# Recognition of L-rhamnose mutarotase by a helical minibinder

Target, L-rhamnose mutarotase from Bacteroidota: MQNSFNRYCKTMELRNDGALIEAYKKIHAKGAAWPEITQGMKEVGILDMEIYLFGNKLFMIMDTVADFDHNKAMEELAMKPRQSEWEAYVAKFQDASAEATADQKWQLMERIYKMNE

Starting binder, 91 residues: DEEYLRAVFRLRARAAIRRIVRAAREGGGESPEDIIARALRRFVRQAEDLRARLAEEGDLDEDARAAFERLYREALRRIVDEGREELRRQQ

This is the structural model for those sequences.
Amino acid sequence: MQNSFNRYCKTMELRNDGALIEAYKKIHAKGAAWPEITQGMKEVGILDMEIYLFGNKLFMIMDTVADFDHNKAMEELAMKPRQSEWEAYVAKFQDASAEATADQKWQLMERIYKMNE
Amino acid sequence: DEEYLRAVFRLRARAAIRRIVRAAREGGGESPEDIIARALRRFVRQAEDLRARLAEEGDLDEDARAAFERLYREALRRIVDEGREELRRQQ
């Protein structure tokens, strides 16, 4: 098989406030995640997710099942238990509308290089 | 607070309407009424779960409860009205 998973790389900006940035890091620390959020992501075919921070900019790597329909999966994710509560909760840290979905906030990045093609 | 609840209900209503539109486009033979009913049942269950959790946490005083019920009814009506409108466009 040519590909056993898909990879999406996305970016977002946090509000440029040191205290808010530190609080954002804390709510994503090991053991701090809401179990329902992780479960909802797994149910729609997300295999793993890592979020990196530089200044106030976030970089997210999202690995998915090979037969992943991204837009359908994001629509399903928005309906999962507590997803809207989590999105409304984290909005105070983000440089985006509180009423925007996660899919509207995270911008897909263009891959400009891959060594092994 | 009321701003948080407003965001939650607006996000949920938008998600429900998007799901209604997708279900209609997939053409599974389900009637418009059944598509909307299914979306509403999910919305109502999630609202009931949220209400219960807020009450358990002591976050549902009289003002918060009034705001909750107002925003809940507003979101329900929005899902029905906009959901029906979207289904008419596709049929």

The site comprised helical target residues from Asn71 to Tyr89, interrupted by a Lys80–Arg82 loop, with a second loop at Ala98–Thr101 alongside. Helix 1 of the binder ran along this acid-rich surface, while helix 2 met Met79, Arg82 and Glu85. Below, Trp34 and all residues numbered 71 or higher belong to the target, and the rest to the binder.

All structures and binding outcomes were computed, not measured. Each variant was built from and compared with the best design up to that point, called the reference.

## Helix 1 opposite Ser84

Binder Arg12 lay against target Ser84, hydrogen-bonded to it and formed a salt bridge with Glu85. Introduced into this binder, R12A was a predicted improvement for binding and became the reference. Ala12 bonded to Ser84 through its backbone, Leu11 gained contact with Glu87 and Ala88, and Ala16 reached Met79. Removing the long side chain probably let the helix settle closer, outweighing the lost salt bridge.

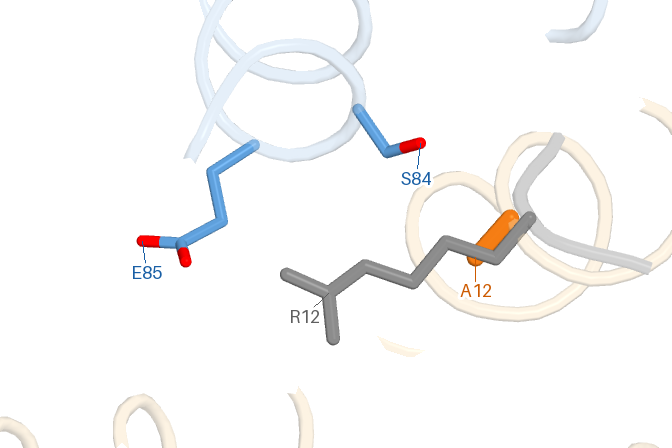
R12A beside target Ser84 and Glu85, with the old side chain gray, the new one orange and target residues blue. Each close-up shows one of several predicted models, with close polar atoms joined by dashes; the text follows the consensus of the predictions, so the two can differ.

A12L placed leucine where alanine made that backbone bond. In models of the complex, the variant bound far less favorably than the reference. Leu12 rested on Ser84 without the bond, and although Arg19 gained a bond to the Met79 backbone, Tyr4, Val8 and Leu11 lost contacts. The bulk apparently displaced the helix.

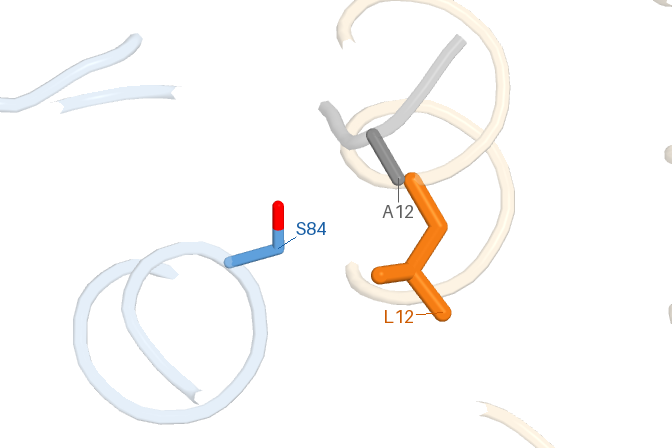
A12L beside target Ser84.

A12V put a smaller, branched residue at the same Ser84 contact. Compared with the reference, it produced much looser predicted binding. Val12 only grazed Ser84, and Val8 and Leu11 lost contacts, while Arg19 and Arg22 gained polar ones farther along. Even valine seemed too large for a close approach.

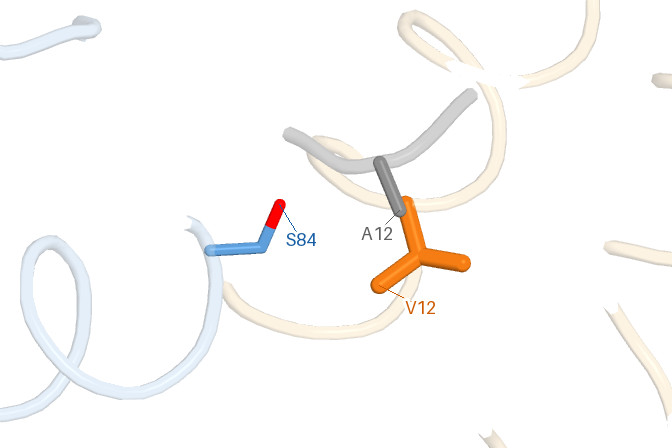
A12V beside target Ser84.

## Helix 2 along Met79 to Glu85

Binder Arg53 formed a salt bridge with Glu85 while lying against the similarly charged Arg82. When R53Y was examined, predicted binding was greatly diminished, and the variant could not be placed reliably on the target. The salt bridge may have mattered more than the neighboring repulsion, or the ring may have fitted poorly.

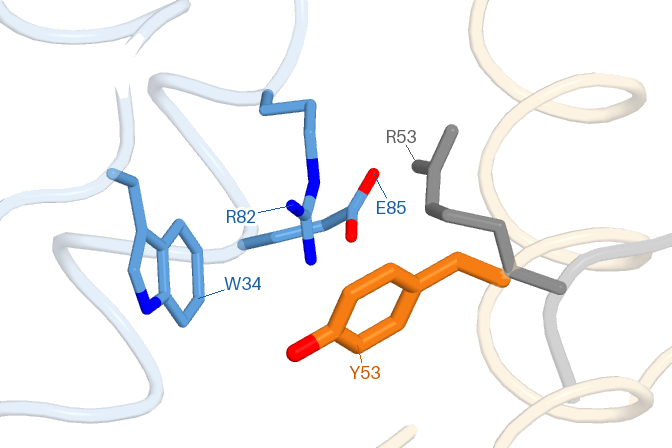
R53Y laid onto the earlier design's pose, with target Trp34, Arg82 and Glu85.

Binder Arg42 touched Met79 and hydrogen-bonded to its backbone. Introduced here, R42F was predicted to be a neutral change and was not kept. Phe42 preserved the contact without the bond, suggesting that this bond contributed little.

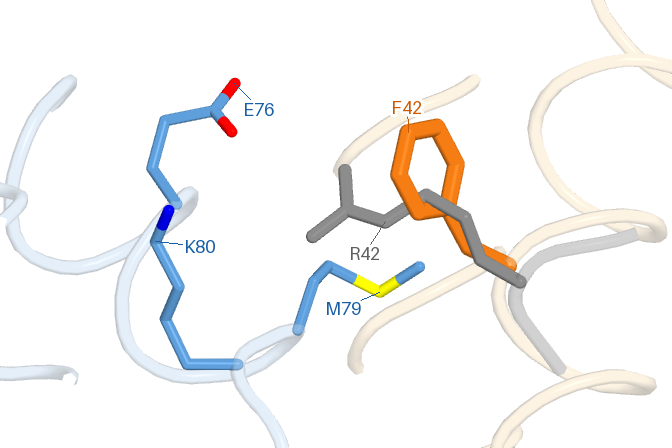
R42F near target Glu76, Met79 and Lys80.

Binder Gln46 also hydrogen-bonded to the Met79 backbone. In the modelled complex, the Q46M variant bound far less favorably than the reference. Met46 found no lasting partner, and the bonds made by Ala12 and Arg42 disappeared too. Methionine cannot replace an amide as a hydrogen-bond donor, so an anchor for both helices was probably lost.

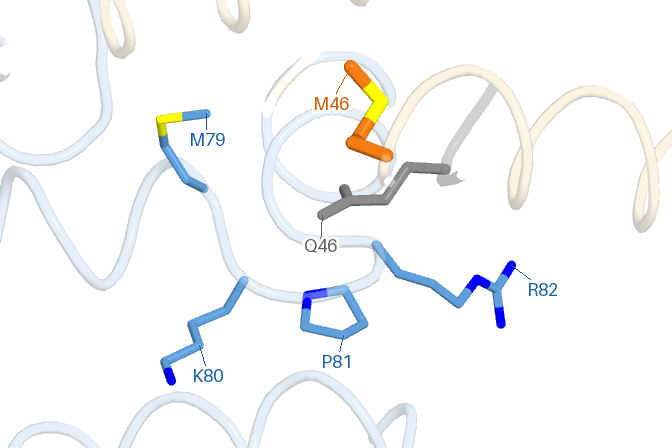
Q46M near target Met79, Lys80, Pro81 and Arg82.

## Contacts across both helices

Binder Arg22 lay against Lys72 and Glu75, forming a salt bridge with the latter. R22K, compared with the reference, produced looser predicted binding. Lys22 paired with Glu76 instead, and Val8, Ala16 and Arg42 lost contacts. Charge alone was evidently insufficient; arginine's reach and broad tip may have held the helix in register.

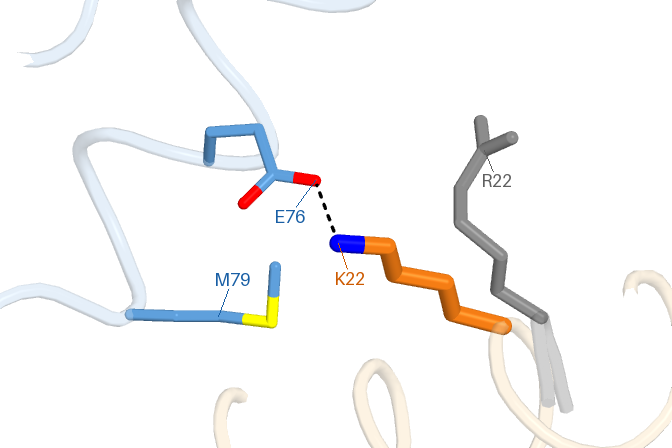
R22K with target Glu76 and Met79, the old binder laid onto the new pose.

The next variant combined Y4G, L11Q and L50H. Tyr4 had bonded to the Glu85 backbone and touched Ala88 and Tyr89, Leu11 had sat among Ser84, Glu87, Ala88 and Glu99–Thr101, and Leu50 had touched Glu85. Predicted binding was greatly diminished, and no dependable complex emerged. Exchanging an aromatic ring for helix-destabilizing glycine was one plausible cause, but the replacements were not separated.

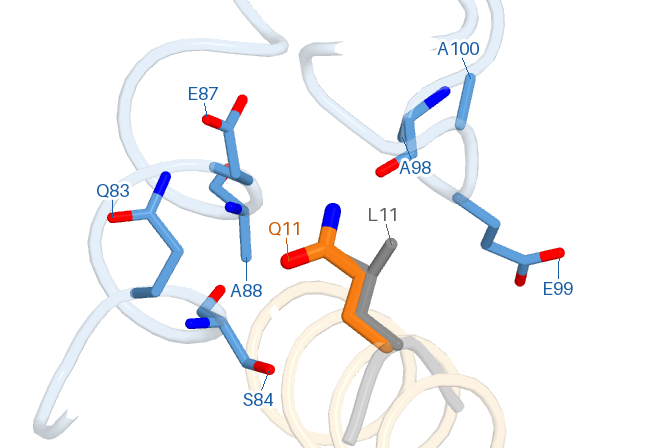
L11Q laid onto the earlier design's pose, with target residues including Ser84, Glu87, Ala88 and Glu99.

Q46N shortened the side chain that bonded to the Met79 backbone. Introduced into this binder, it was a predicted improvement and was carried forward with R12A. Asn46 made the same bond, so the contacts did not explain the gain. A shorter amide might have lost less freedom on binding.

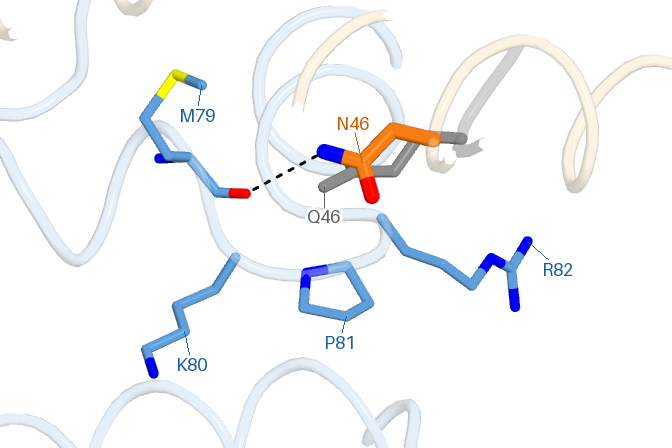
Q46N near target Met79, Lys80, Pro81 and Arg82.

L11N, R19F and L50F were made together. In the reference, Leu11 touched Glu87, Ala88, Glu99 and Thr101, Arg19 touched Glu75 and Met79, and Leu50 touched Glu85. In models of the complex, this variant bound more favorably, and all three replacements entered the reference. Asn11 lay against Ser84 and bonded to its backbone, Phe19 met Met79, and Phe50 met Glu85. Arg22 reached Asn71, while Arg10 lost contact with Glu99 and Arg42 lost its Met79 bond. An amide suits exposed backbone and an aromatic ring suits methionine, but no single replacement could be credited.

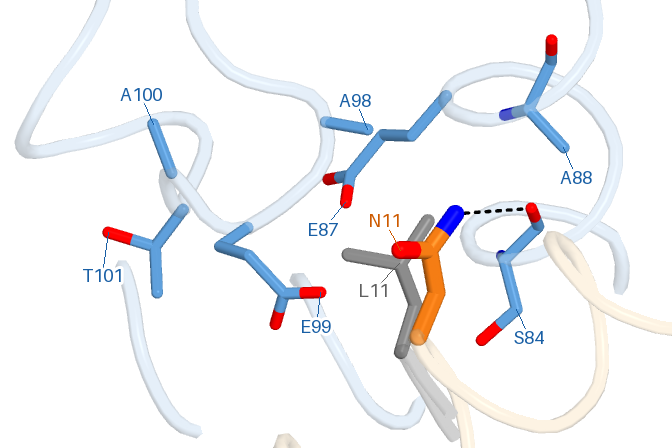
L11N among target residues including Ser84, Glu87, Ala88, Glu99 and Thr101.

## Around Met79 and Ala88

Binder Arg42 now rested on Met79, near the positive charge of Lys80. R42D, compared with the reference, produced equivalent predicted binding and was not adopted. Asp42 still touched Met79, and relieving the repulsion brought no evident benefit.

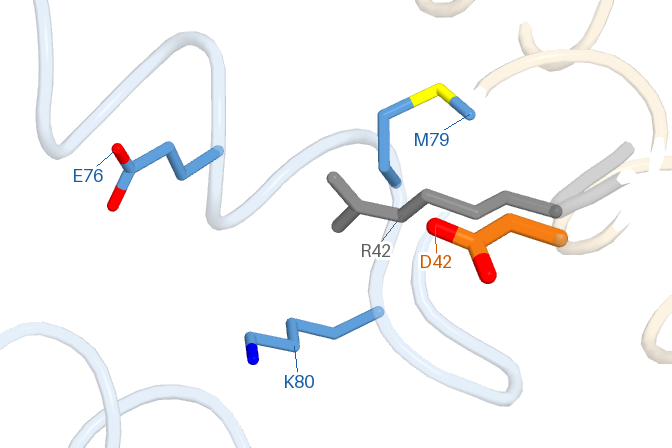
R42D near target Glu76, Met79 and Lys80.

Binder Ala7 touched Ala88. When A7M was examined, predicted binding was essentially unaffected, and alanine stayed. Met7 met the same residue, while Arg22 lost Asn71. The longer side chain apparently had room but found no additional partner.

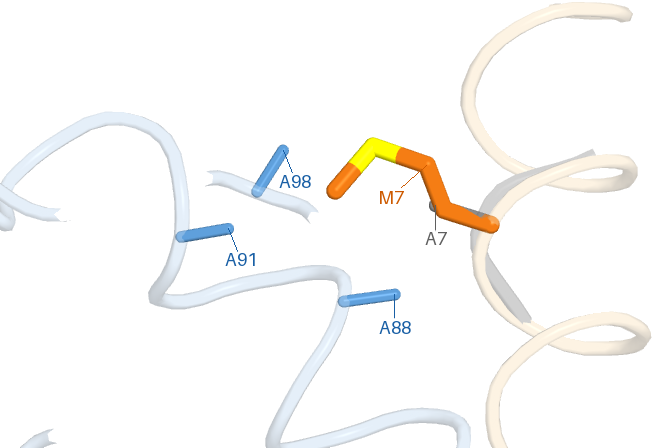
A7M near target Ala88, Ala91 and Ala98.

A7L, A12K and F19I together altered the residues touching Ala88, Ser84 and Met79, respectively. Introduced into this binder, they were a predicted setback. Leu7 and Ile19 kept their partners, and Lys12 touched Ser84 and paired with Glu85 but lacked the backbone bond. Tyr4 and Arg14 gained contacts, whereas the Arg18–Glu75 and Glu26–Lys72 salt bridges and the Arg22–Asn71 contact vanished. Crowding at position 12 would fit the earlier variants, though it was not isolated here.

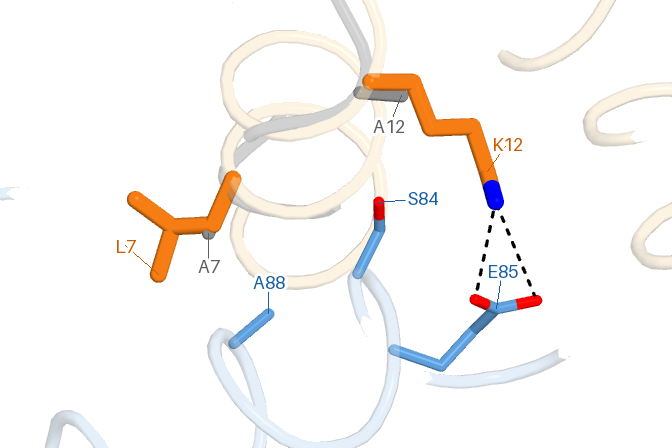
A12K and A7L with target Ser84, Glu85 and Ala88.

R42E placed a longer acid where arginine lay beside Met79 and Lys80. In the modelled complex, the variant bound about as favorably as the reference, which stood. Glu42 retained the Met79 contact. With basic, aromatic and acidic residues all performing alike, this position appeared indifferent to charge.

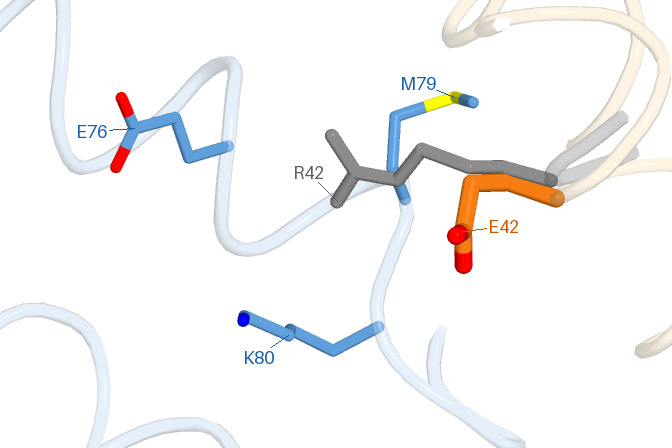
R42E near target Glu76, Met79 and Lys80.

Binder Glu57, on helix 2, had no persistent contact with the target. E57K, compared with the reference, produced equivalent predicted binding and was not retained. Lys57 likewise found no partner, probably being too distant for its charge to matter.

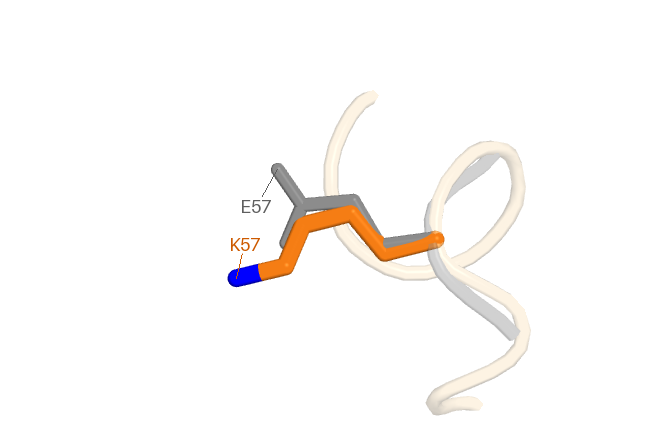
E57K, with no target residue close enough to be drawn.

Binder Ala16 rested against Met79. When A16D was examined, predicted binding was diminished. Asp16 scarcely reached Met79, and Arg22 lost Asn71. A carboxylate, costly to strip of water, was probably a poor neighbor for the nonpolar methionine.

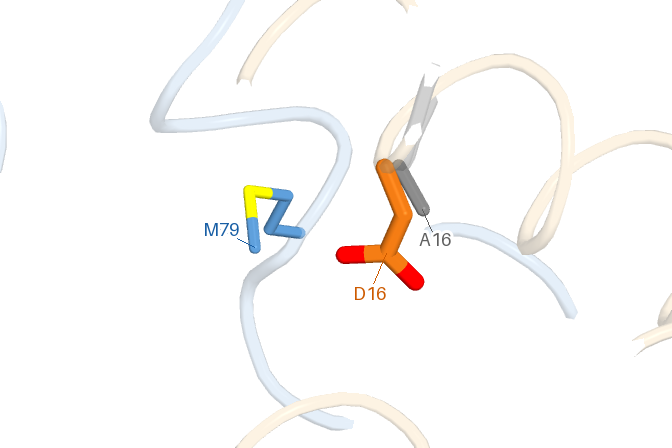
A16D beside target Met79.

## Helix 1 and its flanking contacts

Y4F, A7F and R18E were combined. Tyr4 had bonded to the Glu85 backbone beside Ala88 and Tyr89, Ala7 had touched Ala88, and Arg18 had formed salt bridges with Glu75 and Asp103. Introduced together, the replacements were a predicted setback. Phe4 kept its packing but lost the bond, Phe7 additionally reached Ala98, Glu18 only brushed Glu75 and Thr101, and Arg22 lost Asn71. Placing an acid between target acids was a likely cost, though the missing hydroxyl may also have contributed.

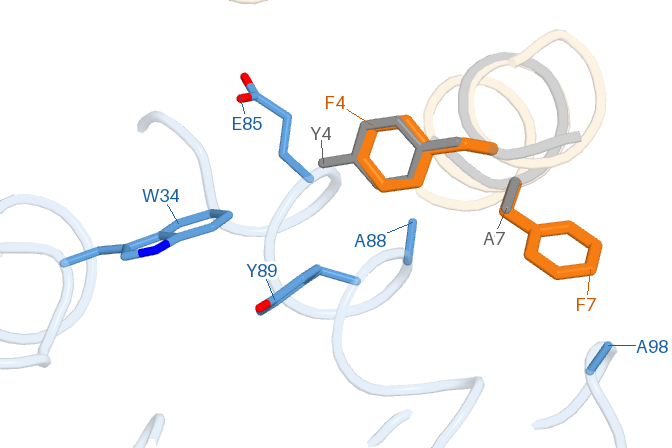
Y4F and A7F with target Trp34, Glu85, Ala88, Tyr89 and Ala98.

Another variant joined Y4F with A15K and N46R. Besides the Tyr4 contacts, these affected Ala15, which lay against Ala78 and Met79, and Asn46, which bonded to the Met79 backbone. In the models it bound far less favorably than the reference and adopted no reliable position. Phe4 had been compatible with a defined complex in the preceding variant, so suspicion fell on the long, charged residues around Met79, without distinguishing between them.

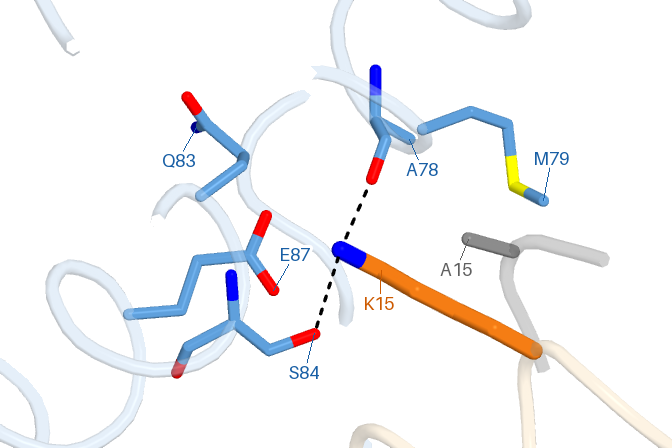
A15K near target Ala78, Met79, Gln83, Ser84 and Glu87.

R14M, A15E and R53W were also made together. Arg14 had bonded to the Glu99 backbone and touched Thr101, Ala15 had met Ala78 and Met79, and Arg53 had paired with Glu85 beside Arg82. Compared with the reference, the set produced much looser predicted binding, with no trustworthy arrangement on the target. An aromatic residue at 53 had already sufficed for such a result, but crowding at 15 or the loss of Arg14 could have added to it.

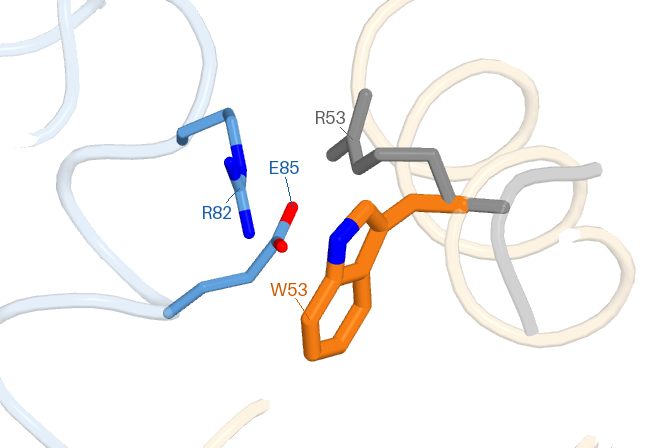
R53W laid onto the earlier design's pose, with target Arg82 and Glu85.

## What the target wants from a binder

The best design carried L11N, R12A, R19F, Q46N and L50F. It had a confidently modelled interface and was predicted to bind far better than the starting binder.

Final binder: DEEYLRAVFRNAARAAIRFIVRAAREGGGESPEDIIARALRRFVRNAEDFRARLAEEGDLDEDARAAFERLYREALRRIVDEGREELRRQQ

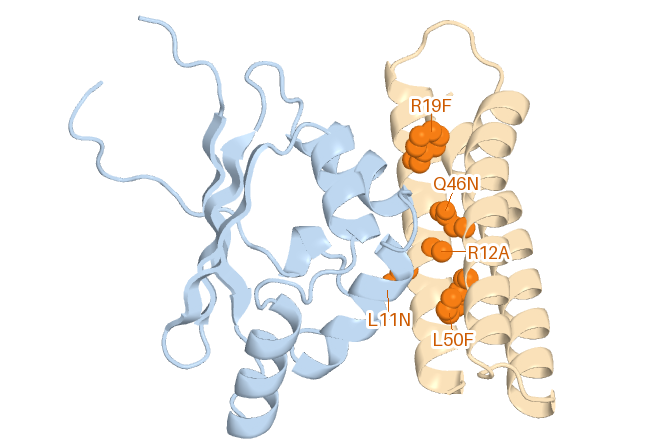
The final complex, with the target pale blue, the binder pale orange and side chains that differ from the start as orange spheres.

The predictions favored a close approach of helix 1 to target Ser84 and Met79. This called for alanine at binder position 12, alanine over aspartate at 16 and, less certainly, a small residue at 15. On helix 2, position 46 needed an amide for the Met79 backbone, preferably asparagine. Arginine was favored over lysine at 22, facing Glu75, and over tyrosine at 53, facing Glu85.

Asn11, Phe19 and Phe50 were favored as a set. Tyr4, Arg14 and Arg18 made polar contacts that appeared worth preserving, although they were only ever replaced in combinations. Positions 7, 42 and 57 tolerated the single replacements tried without predicted gain.

The models argued chiefly against bulk at 12, an acid at 16, a nonpolar residue at 46 and an aromatic ring at 53. A salt bridge to Glu85 from position 12 did not appear worth the space it required.